The target is a winged helix-turn-helix domain-containing protein from Enterobacterales.

Target sequence: MHKHYIINNIVEFHPAASTLRDINNPDRVVVLNSPAGRCLLLLIDRAGSIVTQQEFLDIVWQSRGMLVSSNTYYQNISILRKGLKKIGFETDPIVTIPRIGLTLASDTQITVRESGNDSNLLIVFY

Starting nanobody, numbered sequentially rather than by an antibody scheme: QVQLVETGGGLVQTGGSLRLSCKASGRTSSLLAMGWFRQAPGKERDFVAKISLILGSTTYADSVKGRFTISRDNASNMVYLLMNNLKPEDTAVYYCAASETASLSPGRGLYADYWGQGTQVTVSS

This is the structural model for those sequences.
């Protein structure tokens, strides 16, 4: 079962595809690169807590056997923030805690979309 | 509709250990977090620990950090609270809680949607 996460009743995040979809205009989709999507998933997993830069490096990259620079981390956070703005977040839901890390804004609401609707959108080609 | 049932409470001496269990049943696929709260007589219900059902991240209240461990059974809808080095101030009714949001904090839209009946933990000196 592939879970989609609904953020503030504005955006549907699909982690496996690294996509952000506007709930009120489903034709509007932003595609993130895979590491930026994994950063968002980690923020969602840690909602209410701070995620440090080192935790991002460890969980998003090093756990997959990848060693990357701090510059790669900053680039992917920038991609993520820009994608969120493009899909409809006027106020950035990602809050920087100086010298510590990132967290989701305290009023961020995240729920899961039930998987049953995903099957209704499949088109079979012969 | 989610039902939560706690087990494992009881009487234990200071320095002892207990493991609480919580079984979730019903429409559990919408849950994003589970955890434990506790309420001592005459006090408000306090957060103890939570586990995310997304990637398994854990969060603890400062008063239990290093002594308590929350975990989830991969094969079941079971969440556990292993309580080590128990103190008299840990005496309370412990409630399992679950949320369809990623946070179990009460108020401001970050809250538990479902509660168990509670199980008594008593730590004697």

All structures and binding outcomes here are computed, not measured.

The starting design is our first reference, the binder to beat. Its T101, in CDR3, rests against the target's T111. Will the swap T101Y let the binder engage the target more strongly? No, less strongly, by prediction. The variant cannot be placed reliably on the target, so its contacts are unknown. A rigid aromatic ring may fit poorly here.

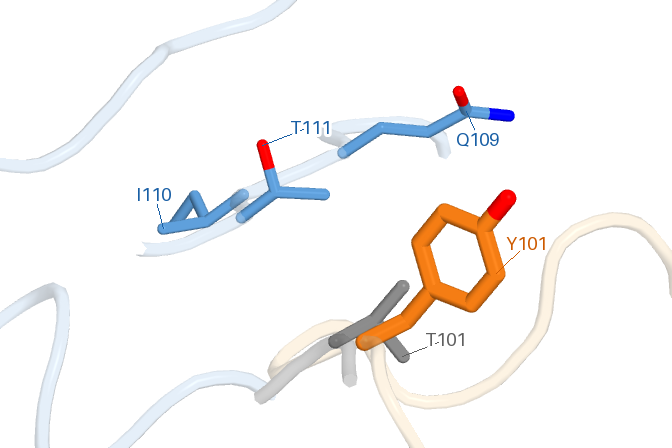
T101Y beside target Q109, I110 and T111, with the old side chain gray, the new one orange and target residues blue. Here and below, any dashes link polar atoms that lie close in one sampled model; a bond that most other predictions lack is treated as absent in the text.

In CDR1, the binder's L32 nestles against target Y5, I110, T111 and V112. Would L32Q count as an affinity-maturing change? No, it erodes predicted affinity, and no dependable complex emerges. Polar glutamine is probably a poor substitute for leucine on this largely nonpolar patch.

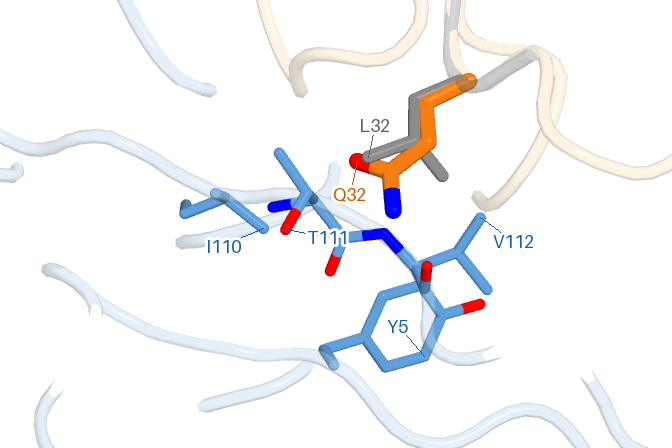
L32Q, overlaid on the reference pose, with target Y5, I110, T111 and V112.

The next step combines L32A, T59I, T101Y and R108K. L32 covers that same patch, T59 grazes target S49, T101 meets target T111, and R108 has no steady partner. What is the effect on binding? Negative, as modelled, with the binder's position uncertain. T101Y has already fared badly alone, and alanine may leave a gap at 32, but the blame cannot be divided.

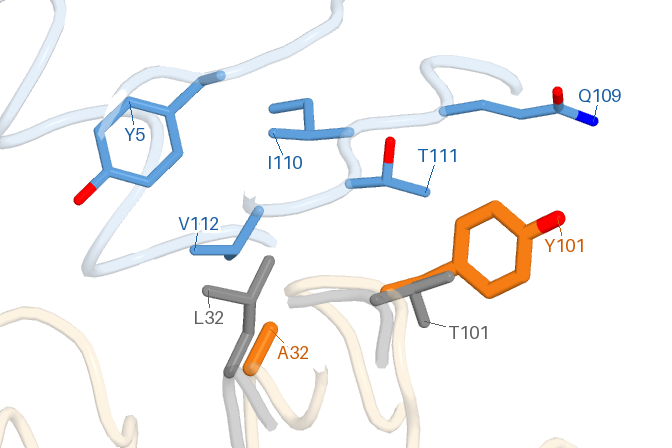
L32A and T101Y near target Y5 and Q109 through V112.

Now take K50I, S57A, T101R and A102T. In CDR2, K50 hydrogen-bonds to the backbone of target A47, and S57 to target D45 and R46. T101 and A102 lie against target T111 and I110, respectively. Does this set give better affinity than the reference has? No, predicted affinity is poorer, and the new contacts are unresolved. Removing two hydrogen-bonding side chains is one plausible cost.

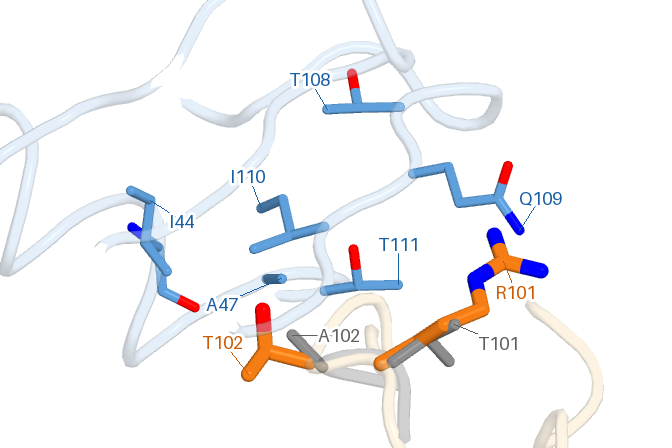
A102T and T101R, overlaid on the reference pose, with target I44, A47 and T108 through T111.

The binder's S103, in CDR3, makes no lasting contact. Is S103F likely to make the binder stickier toward the target? Yes, it is predicted to be stickier. The phenylalanine only brushes target A47 and G48, so contacts explain little, though the ring might cover some surface or steady the loop. S103F joins the reference.

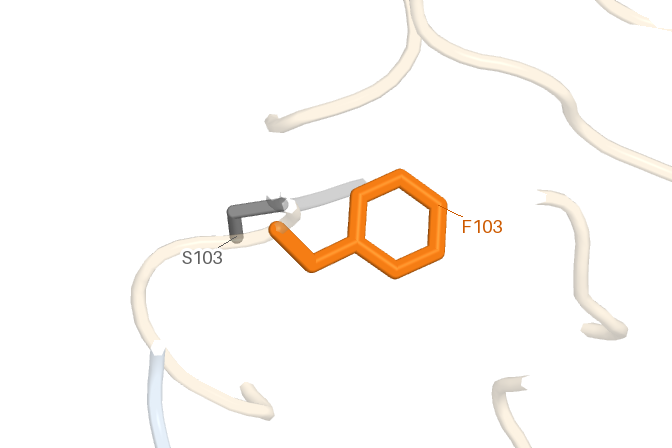
S103F, with no target residue close enough to be drawn.

Consider S30D, L32K, S57P and A102S together. S30 skims target V112, L32 sits on target I110 through V112, S57 bonds to target D45 and R46, and A102 lightly meets target I44, A47 and I110. Tighter or looser binding afterward? Far looser, the prediction says, with no trustworthy placement. A charge on the nonpolar patch could be responsible, as could proline constraining CDR2.

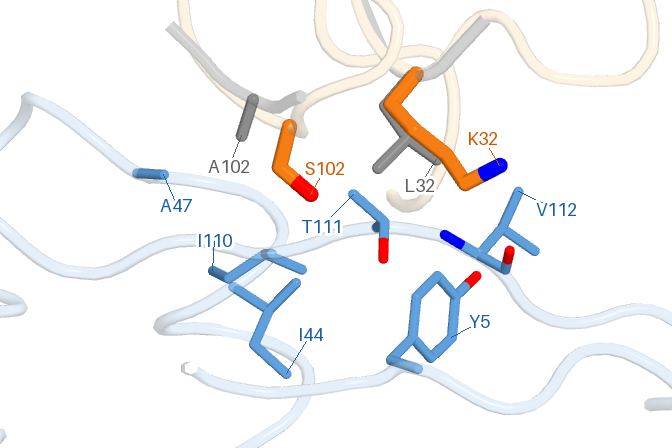
L32K and A102S, overlaid on the reference pose, with target Y5, I44, A47 and I110 through V112.

L32P changes only the leucine lying along target I110, T111 and V112. Will it let the binder engage more strongly? No, modelled binding is much weaker, and the arrangement is unclear. Proline has less reach than leucine and restricts the backbone, so it may both uncover the patch and distort CDR1.

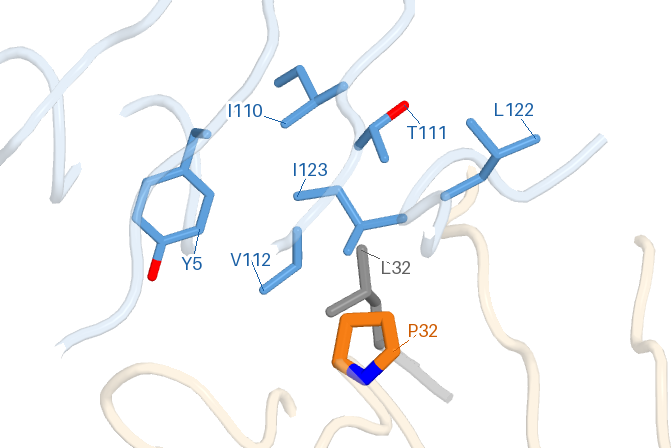
L32P with target Y5, I110, T111, V112, L122 and I123.

In CDR2, L55 leans on L41 and D45 of a target helix, and its backbone hydrogen-bonds to D45. Would L55Y mature affinity? No, computed affinity erodes sharply. Without a reliable complex we can only infer why: the larger ring may crowd the helix and pull that backbone bond out of line.

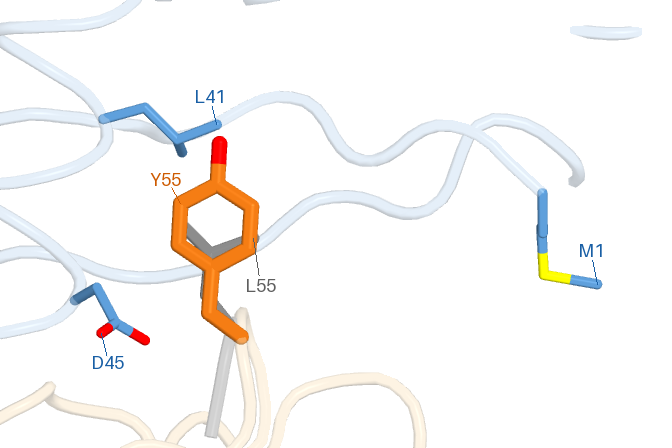
L55Y beside target M1, L41 and D45.

This step brings I54L, L55K, T59Q and L104Q. I54 fits against target Y5, I44 and D45, and L55 against target L41 and D45. T59 just reaches target S49, as L104 does target A47 and G48. How is binding affected? Negatively, by a large predicted margin, and the binder finds no convincing position. Disturbed nonpolar packing at 54 and 55 is a reasonable suspect, though no swap is isolated.

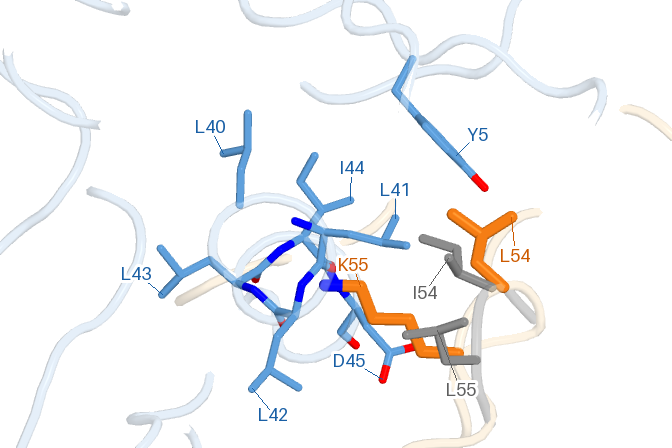
I54L and L55K, overlaid on the reference pose, with target Y5 and L40 through D45.

Next come S29T, I54D, L55K and S57G. S29 grazes target K3, V112 and E114, while I54 and L55 press on the target helix and S57 bonds to its D45 and R46. Is affinity better than the reference's? No, it is expected to be far poorer. The new contacts cannot be assigned, but aspartate at 54 would bring negative charge beside nonpolar residues and the acidic D45, a likely mismatch. The other swaps may also contribute.

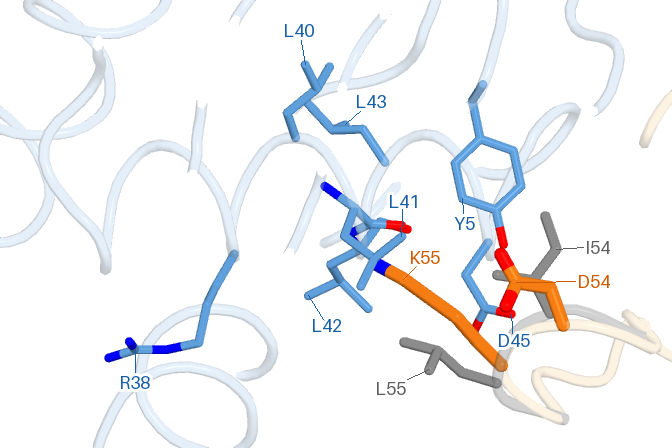
L55K and I54D, overlaid on the reference pose, with target Y5, R38, L40 through L43 and D45.

Suppose the swaps are S52D, T101I, L104I and S105Q. S52 hydrogen-bonds to target D45, T101 brushes target I110, L104 skims target A47 and G48, and S105 has no regular partner. Is the binder likely to become stickier? No, it is predicted to be much less sticky, with no dependable pose. Replacing a hydrogen-bond donor with a carboxylate could repel D45, although the CDR3 swaps cannot be cleared.

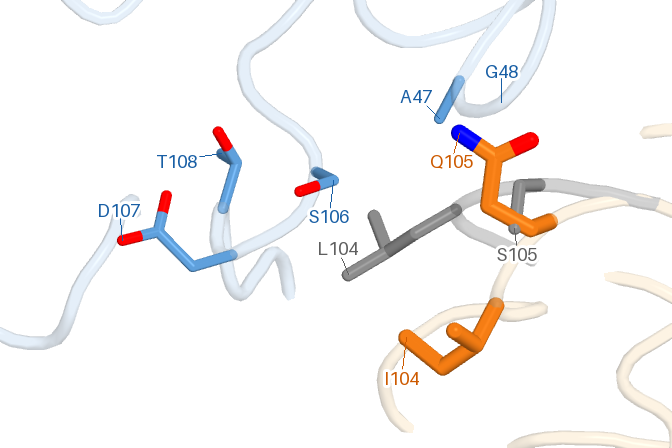
L104I and S105Q, overlaid on the reference pose, with target A47, G48 and S106 through T108.

F103D replaces the binder ring that lightly touches target A47 and G48. Tighter or looser? Looser, as modelled. Aspartate grazes the same two residues, and the binder's L104 even gains packing against target S106, so the contacts do not explain the decline. Since phenylalanine outperforms both serine and aspartate, this position may prefer nonpolar bulk.

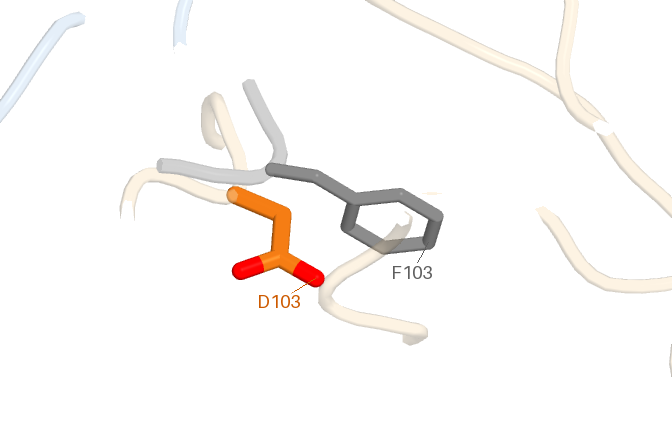
F103D, with no target residue near enough to appear.

K50R exchanges the lysine that hydrogen-bonds to the backbone of target A47. Will the binder engage more strongly? Yes, more strongly, according to the prediction. Arginine bonds to the backbone of target D45 instead. It keeps the positive charge, and its longer reach and extra donors may suit the carbonyls at the helix's end. The reference now carries K50R and S103F.

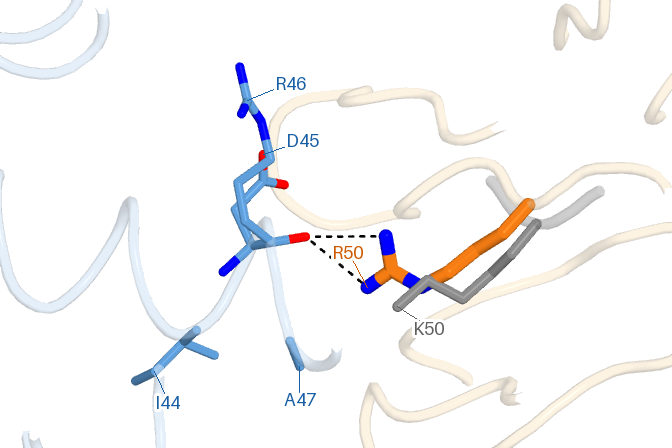
K50R with target I44, D45, R46 and A47.

Now weigh S57G, T59I, T101Q and S105G. In this reference, S57 hydrogen-bonds to target D45 and R46, and T59 to target S49. T101 just reaches target I110, and S105 makes no steady contact. Would this be an affinity-maturing step? Yes, it matures predicted affinity, and all four swaps are kept.

G57 bonds to target D45 through its backbone, and I59 rests on target S49. Q101 lies against target Q109 and bonds to the backbone of I110. The binder's A102 gains a backbone-to-backbone bond with I110 too, while F103 loses packing it had on target T108. Better pairing with the target strand may outweigh the lost contacts, but no single swap can take the credit. S57G and T59I each appeared in losing sets earlier, so a set's result is no verdict on each member.

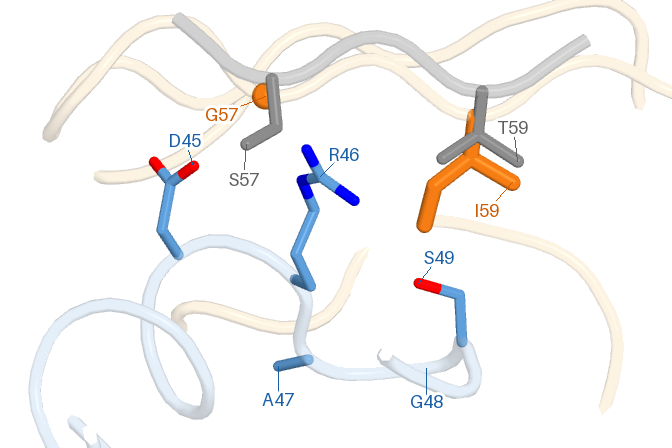
S57G and T59I beside target D45 through S49.

Take S52N, I59E, A102Y and R108H. S52 bonds to target D45, I59 contacts target S49, and A102 pairs with target I110. R108 now hydrogen-bonds to the backbone of target S106 and T108. What is the effect? Negative, and heavily so in the prediction, with no clear placement of the binder. Four contacting residues change at once, and crowding at 102 or lost bonds at 52 and 108 could each matter.

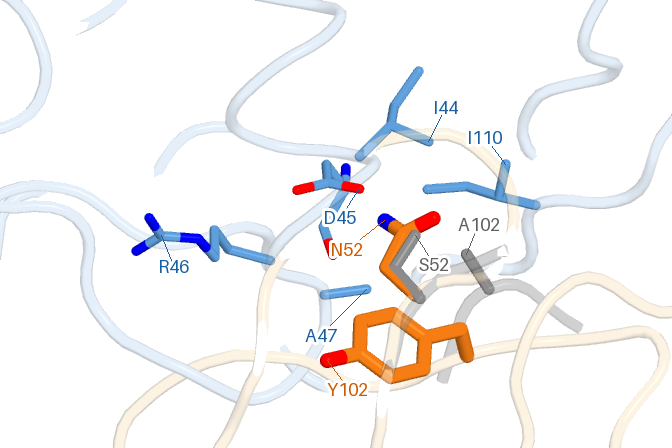
A102Y and S52N, overlaid on the reference pose, with target I44 through A47 and I110.

The best design carries K50R, S57G, T59I, T101Q, S103F and S105G. It is predicted to bind far better than the start, with moderate confidence in its modelled interface.

Final sequence: QVQLVETGGGLVQTGGSLRLSCKASGRTSSLLAMGWFRQAPGKERDFVARISLILGGTIYADSVKGRFTISRDNASNMVYLLMNNLKPEDTAVYYCAASEQAFLGPGRGLYADYWGQGTQVTVSS

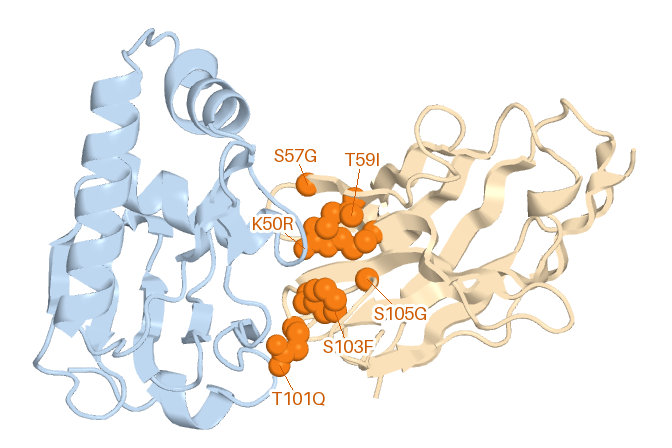
The whole final complex, with the target pale blue, the binder pale orange and side chains that differ from the start as orange spheres.

The predictions favor a binder that surrounds target D45 with hydrogen bonds: serine at 52, the backbone of 55 through 57, and arginine at 50 reaching D45's backbone. They also favor branched nonpolar side chains nearby, with L32 on target Y5, T111 and V112, I54 on target Y5 and I44, and L55 on target L41.

In CDR3, they favor phenylalanine at 103 beside target A47 and G48, and hydrogen bonds to the target's backbone, from glutamine at 101 and a small alanine at 102 to I110, and from arginine at 108 to S106 and T108. Support for Q101, G57, I59 and G105 comes only as a group.

Single swaps argue against glutamine or proline at 32, tyrosine at 55 or 101, and aspartate at 103. Combined swaps suggest, less firmly, avoiding acidic residues facing target D45, charges at 32, 54 or 55, and bulk at 102.